Target, UPF0102 protein AB200_02475: MKLDNRTEKRKTGDLGENIACSFLEKKGFKIIERNYLRKWGEIDIIAQKGRVFRFIEVKSVSCATLQNVTPETMGAYRPEENVHPQKLKRLSRVIQTYLLEKGVDSDWQLDIVTVKIQMESRVARVEILENIII

Starting design, a 76-residue minibinder: MRIPFTARVTVTATPFRDGRARRIPVLVTARGERDPDGRTFVIYDATATYRDGDEERTRDFLVALLSPSTSRRLAQ

Modelled complex:
Amino acid sequence: MKLDNRTEKRKTGDLGENIACSFLEKKGFKIIERNYLRKWGEIDIIAQKGRVFRFIEVKSVSCATLQNVTPETMGAYRPEENVHPQKLKRLSRVIQTYLLEKGVDSDWQLDIVTVKIQMESRVARVEILENIII
Amino acid sequence: MRIPFTARVTVTATPFRDGRARRIPVLVTARGERDPDGRTFVIYDATATYRDGDEERTRDFLVALLSPSTSRRLAQ
Repeated sequence: MKLDNRTEKRKTGDLGENIACSFLEKKGFKIIERNYLRKWGEIDIIAQKGRVFRFIEVKSVSCATLQNVTPETMGAYRPEENVHPQKLKRLSRVIQTYLLEKGVDSDWQLDIVTVKIQMESRVARVEILENIII
Repeated sequence: MRIPFTARVTVTATPFRDGRARRIPVLVTARGERDPDGRTFVIYDATATYRDGDEERTRDFLVALLSPSTSRRLAQ
């Protein structure tokens, strides 16, 4: 009774981002900063691979089973939203803020990492979508 | 003083909204203006054209998400 639901929700969100960071490091990314927050938006992970900065949005979802990914059930992916224009506009503003603040003049791209977590088994399926366009 | 342009470059990108395509050729078409010496420019809008299965799709591209290298290629 002393534990509440907010602790489990925070652990789930933190777990997804931690899983994403571990995945990225195994893929040769160097994590530079996490949770770069400004009034108008947030960048979940800022990393670098080679000479290219990677601005990474992490999307975590819970699934009953990760093996059961078909078009009918999980098919349209995080799908219930195409990232709509207003969200992308906010993200682009935060990216531009970071570039100016840190004096970054090298190339960069936006990536998305999806983390599908089966909470009871603690199994996760991670995918990176590199160089997102809309 | 500024010279209007329309330009196209092909990049490797992921058109996330259309399902499973990953790292495919994407034709970026952009409109903008540049100085006569080509040192400065502005891009007003852009679109991305790519194949989704056997169909060709064109979608709006948020200019603020163009990389510096892609922007320079478009403006030269």

The site centers on the target's C-terminal stretch, L129 to I134. The binder's first strand pairs with this stretch through the backbone of T14, while binder F16 lies against target V83, I112 and I132. Further along the binder, loop residues L62 and L65 meet the target helix bearing L88, K89 and S92, and P68 and S69 in the binder's helix sit by target D107 and W108.

All structures here are computed models, and every binding outcome is a prediction drawn from them, with nothing measured. Each mutant is compared with the parent sequence, meaning the best design up to that point.

P15V, in the binder's first strand, makes predicted affinity fall sharply. The proline rests on target I133, whereas the valine mutant cannot be placed reliably on the target. Proline's restricted backbone may help hold the strand in shape in this particular sequence, though there are no new contacts to test that against. P15 stays.

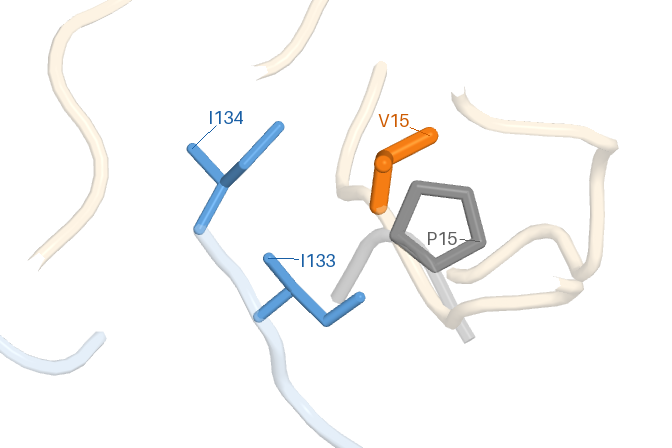
P15V is shown beside target I133 and I134, with the old side chain in gray, the new one in orange and target residues in blue. Dashes in these pictures mark polar contacts in a single prediction; only those that persist from model to model count as bonds in the text.

L66W, in the loop before the binder's helix, is far inferior by the score. The leucine only grazes target W108, and with tryptophan no dependable complex emerges. A bulky indole may be hard to accommodate in this loop, even at a position with little direct contact.

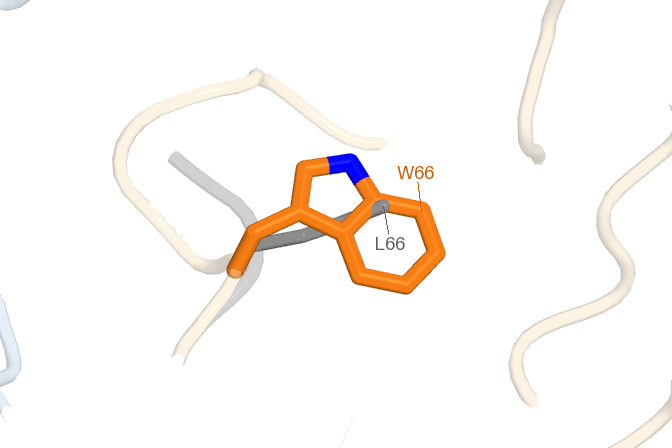
L66W is laid onto the parent's pose, with no target residue near enough to draw.

G19Q, R59D and F61V are made together, and computed binding goes up. Glycine in the loop after the first strand has no lasting contact, but glutamine lies against target Y77 and R78 and hydrogen-bonds to the Y77 backbone. R59D, in the fourth strand, gives up contact with target I134, while loop substitution F61V keeps contact with target I133. Binder P15 and V26 also leave I133, and binder A64 loses its backbone hydrogen bond to target Q96. The added reach at position 19 is a plausible benefit, but no single substitution can be credited. All three are carried forward.

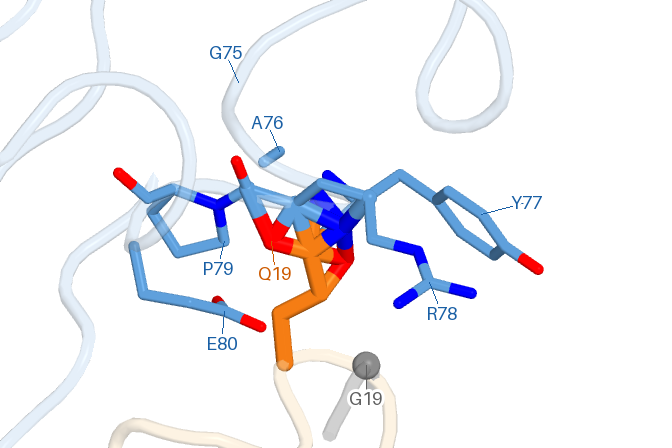
G19Q is shown with the target segment from G75 to E80, including Y77 and R78.

With F16R, Q19G and V61L combined, predicted affinity falls steeply. In the parent sequence, F16 sits among target V83, L88, I112, I132 and I134, Q19 holds target Y77 and R78, and V61 touches target I133. The mutant has no trustworthy bound arrangement. Putting a charge in a hydrophobic patch and removing the glutamine side chain could both be costly, but the three effects cannot be separated.

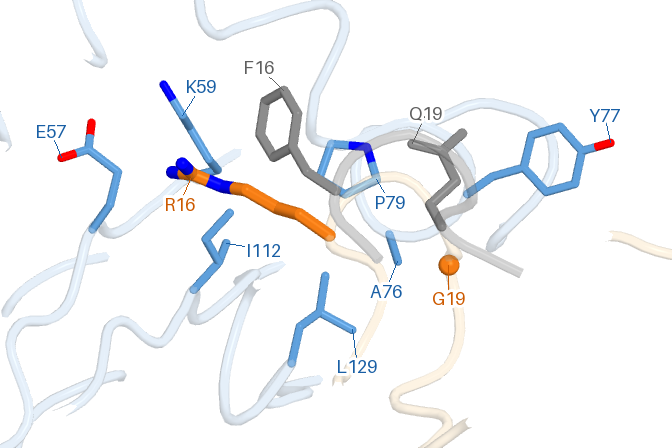
F16R and Q19G are overlaid on the parent's pose near target residues including Y77, P79, I112 and L129.

T14N, in the first strand, is inferior by the score. Threonine hydrogen-bonds to the backbone of target E130, pairs its own backbone with N131 and I133, and leans on I132. Asparagine retains only the N131 pairing and the I132 contact. Nearby, binder F16 loses its packing with target V83 and I132 and its backbone bond to I133. The strand seems to seat less well, despite some new contacts further along the chain.

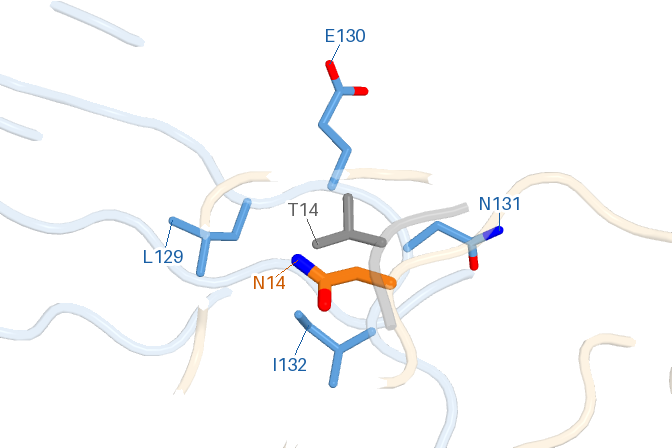
T14N appears alongside target L129, E130, N131 and I132.

Computed binding goes down with P68T, in the binder's helix. The proline ring lies against target D107 and W108. Threonine instead hydrogen-bonds to W108 and, through its backbone, to D107. These polar links apparently do not make up for the ring's fit or rigidity.

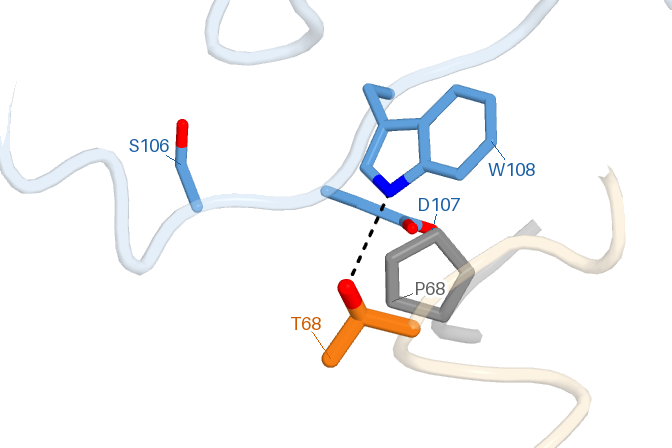
P68T is shown next to target S106, D107 and W108.

P68L, at the same position, is greatly inferior by the score. Where proline nestles against target D107 and W108, leucine leaves the binder without a convincing placement. Hydrophobic character alone appears insufficient to replace proline.

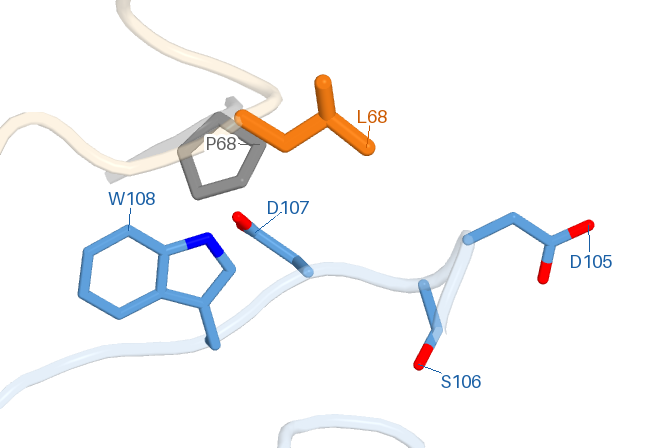
P68L is shown with target D105 through W108.

Q19M changes the loop after the first strand, and predicted affinity rises. Glutamine's contacts with target Y77 and R78 give way to methionine's with E80, I112 and L129. A flexible, nonpolar side chain can reach the hydrophobic surface of I112 and L129, which probably outweighs the lost hydrogen bond. This mutant becomes the parent sequence.

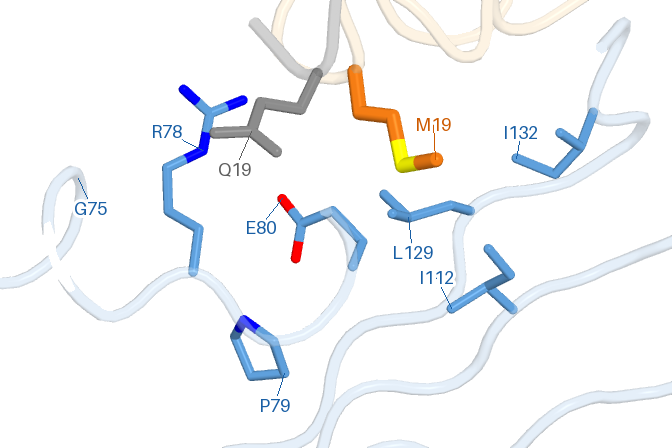
Q19M is shown among target residues including R78, E80, I112 and L129.

V28E, in the second strand, sends computed binding far down. Valine has only marginal contact with target I133, and the glutamate mutant yields no reliable complex. Valine suits strands and nonpolar surroundings, so a charge here may disturb the binder's own fold or sit poorly beside I133.

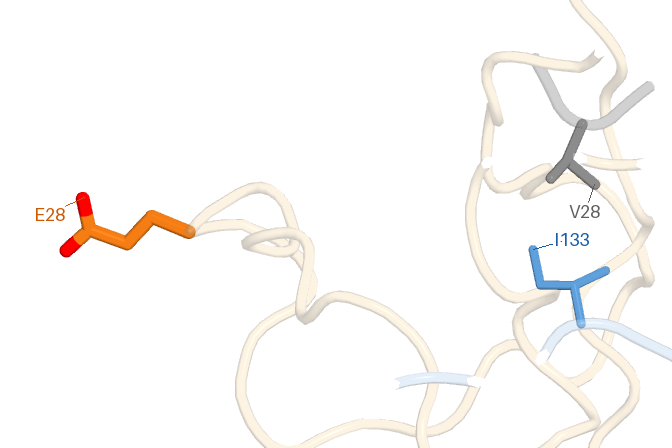
V28E is superimposed on the parent's pose beside target I133.

P68A, in the helix, is much inferior by the score. Alanine's backbone hydrogen-bonds to target D107, but proline's packing against D107 and W108 disappears, and binder A13 loses touch with target N131. Although alanine generally favors helices, its methyl group seems a poor replacement for the ring on this surface.

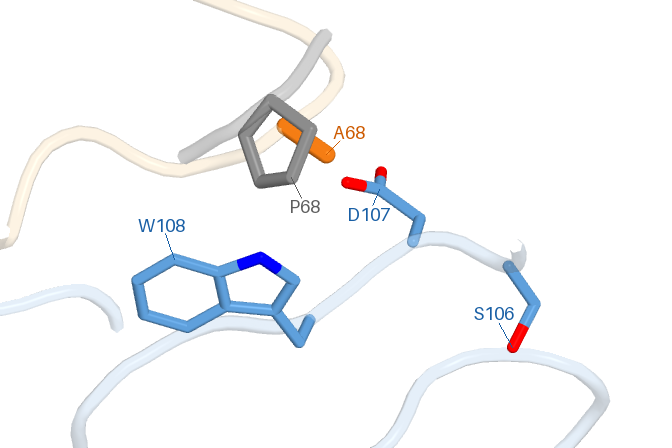
P68A appears with target S106, D107 and W108.

Predicted affinity falls with L65N, in the loop leading to the helix. Leucine spans target S92, W108 and I134, while asparagine reaches only I134. A polar amide is probably ill suited to this largely nonpolar patch. Elsewhere, binder R20 gains a salt bridge with target E81, but binder R22 comes close to the like charge of target R78.

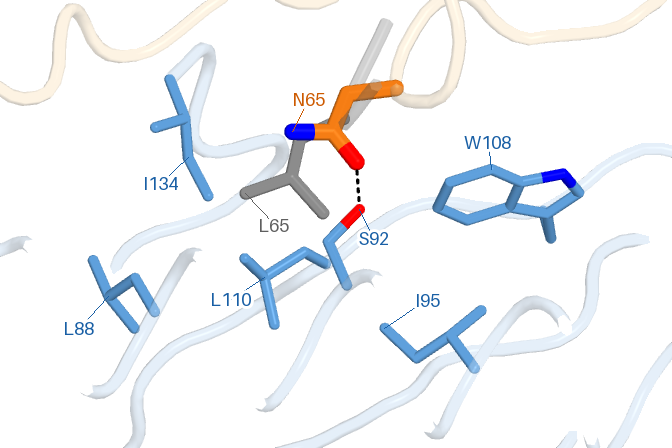
L65N is shown amid target L88, S92, I95, W108, L110 and I134.

T14I, in the first strand, lowers computed binding. Isoleucine preserves the backbone pairing with target N131 and I133 and touches L129 as well as I132. It lacks threonine's hydroxyl, however, and the hydrogen bond to the E130 backbone goes. Binder R22 also loses its salt bridge with target E127 and its contact with L129. The extra nonpolar contact seems not to cover these losses.

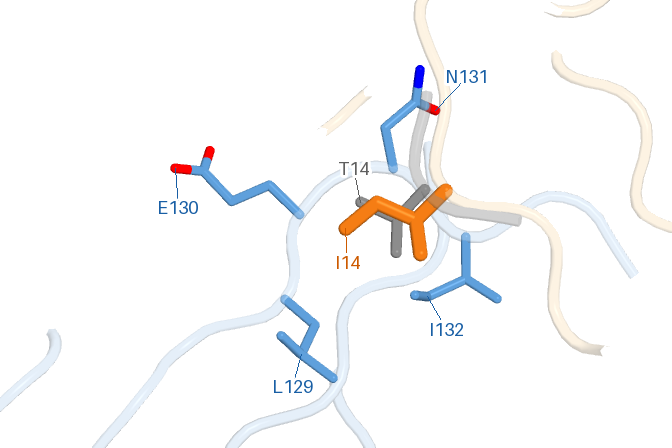
T14I is shown against target L129 through I132.

The mutant carrying T14R, R22E and L65M is inferior by the score. R14 keeps threonine's contacts and adds target L129, and M65 extends leucine's contacts to target I95 and L110. In the second strand, E22 loses both the salt bridge to target E127 and the contact with L129, which binder M19 also leaves. Reversing a charge near E127 may outweigh the gains, but this mutant does not isolate that effect.

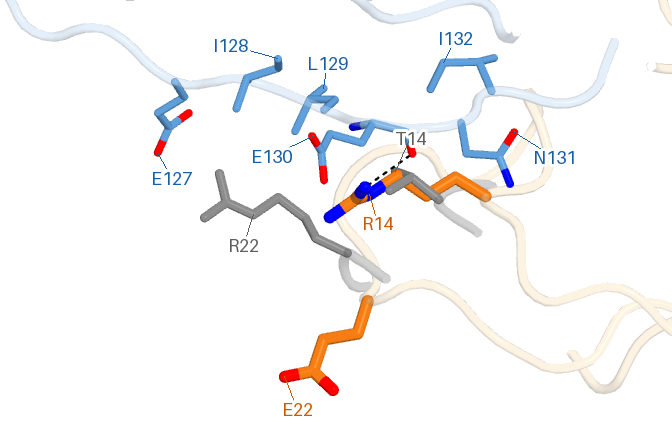
T14R and R22E are shown along target E127 through I132.

P15V is now made in the parent sequence containing M19, D59 and V61, and predicted affinity rises. Position 15 itself does little at the interface: proline brushes target I133, and valine brushes I134. Around it, binder M19 gains a backbone pairing with target Y77 and contact with P79, and binder A21 meets target L129. Meanwhile binder T14 and F16 lose their backbone bonds to I133, and A13 leaves target N131. Removing proline may let the strand and loop settle differently. The same substitution is strongly unfavorable in the starting design, so its effect depends on the surrounding sequence. V15 is carried forward.

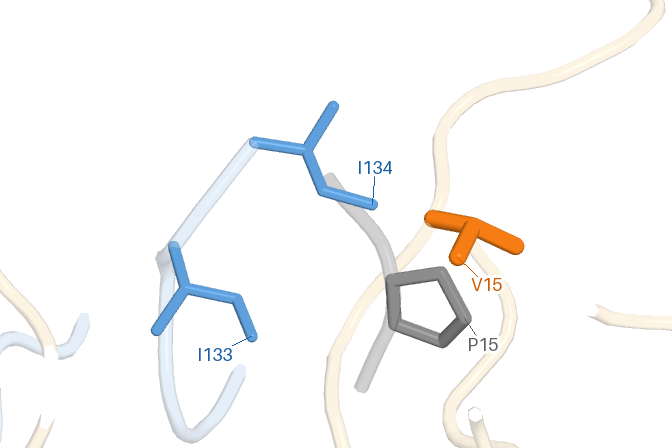
P15V is shown near target I133 and I134.

Computed binding drops steeply with A13N, in the first strand. Asparagine keeps alanine's contact with target I133 and adds a hydrogen bond to its backbone. However, binder T14 loses its pairing with target N131, F16 comes off target I132, and M19 loses its pairing with target Y77. The larger side chain seems to gain its bond at the expense of the strand's alignment.

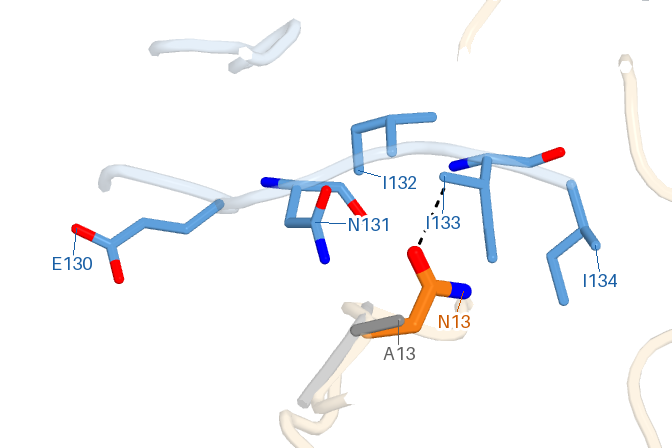
A13N appears beside target E130 through I134.

P68Y, in the helix, is inferior by the score. Tyrosine reaches target L99, D105 and W108, hydrogen-bonds to the V104 backbone and bonds through its own backbone to D107. Binder L65, though, loses contact with target L88. The broader footprint may not compensate for that shift and for the loss of proline's constraint.

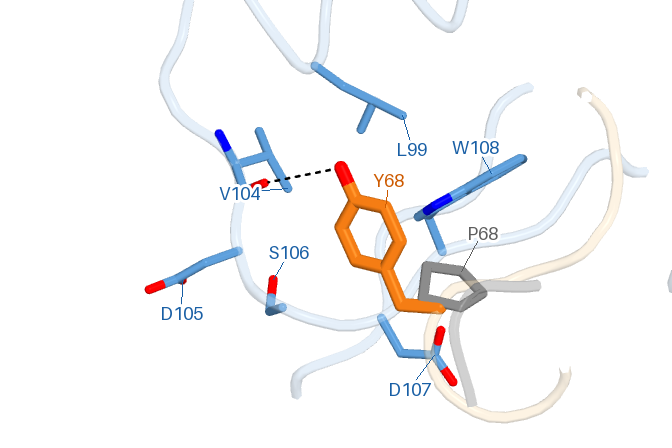
P68Y is shown with target L99 and V104 through W108.

With P68I, predicted affinity falls a long way. Isoleucine retains proline's contact with target W108, touches D105 and makes a backbone hydrogen bond to D107, to which binder S67 also bonds. These contacts do not explain so large a decline, which may instead reflect the backbone geometry proline provides.

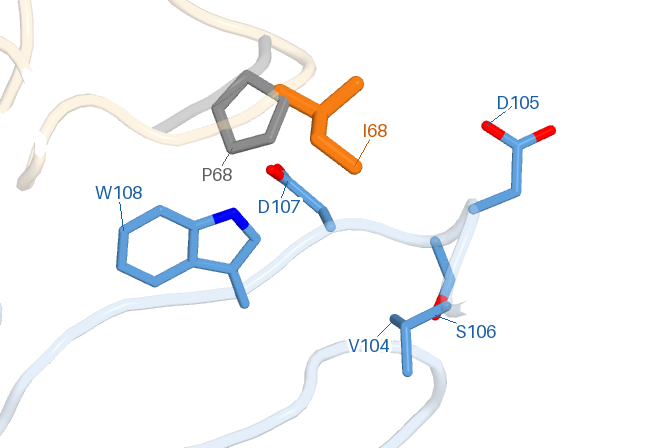
P68I is shown next to target V104 through W108.

L62Q, in the loop after the fourth strand, leaves computed binding essentially unchanged. Leucine's contacts with target L88 and K89 are exchanged for glutamine's with I133, and the backbone pairing with I133 survives. The backbone may matter more here than the side chain. The parent sequence keeps L62.

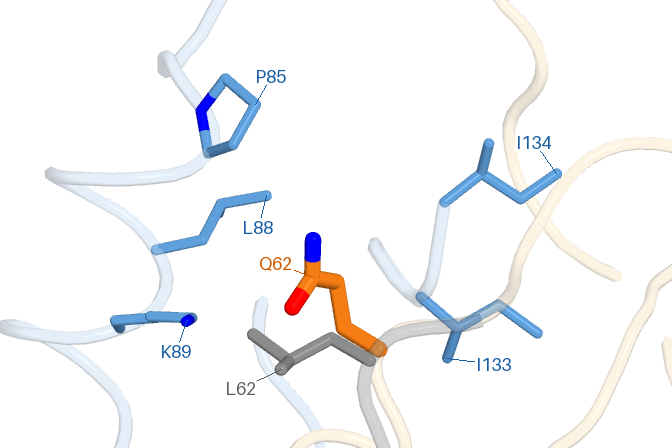
L62Q is shown with target P85, L88, K89, I133 and I134.

The best design overall carries P15V, G19M, R59D and F61V, is far superior to the start by the score, and has a confidently modeled interface. Its sequence is: MRIPFTARVTVTATVFRDMRARRIPVLVTARGERDPDGRTFVIYDATATYRDGDEERTDDVLVALLSPSTSRRLAQ

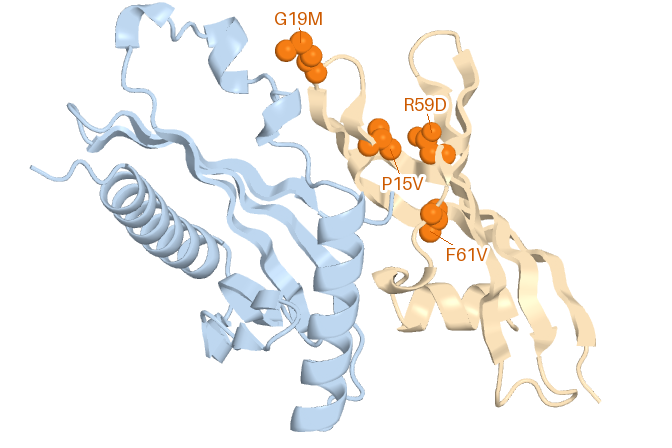
The whole final complex is shown with the target in pale blue, the binder in pale orange and the side chains that differ from the start as orange spheres.

For this target, the predictions favor a binder strand paired along target E130 to I133, with a small alanine at binder position 13 and threonine at 14, whose hydroxyl can bond to the target backbone. Phenylalanine at 16 covers neighboring hydrophobic residues, although its contribution is not tested alone. At 19, flexible, nonpolar methionine is preferred to glutamine, and in the best design it lies by target Y77 and P79. Valine at 15 is favored with M19, D59 and V61 present, but not in the starting sequence.

On the other side of the interface, the predictions favor a hydrophobic side chain such as leucine at binder position 65 and proline at 68, against target D107 and W108. Proline outranks threonine, leucine, alanine, tyrosine and isoleucine there. Position 62 accepts leucine or glutamine with its backbone pairing intact. The changes to avoid are a negative charge at 28, tryptophan at 66, asparagine at 13, 14 or 65, and isoleucine at 14. Arginine at 16 and glutamate at 22 are also suspect, though seen only in combinations. An added hydrogen bond or a wider contact is no assurance of higher predicted affinity, especially when neighboring residues lose their hold.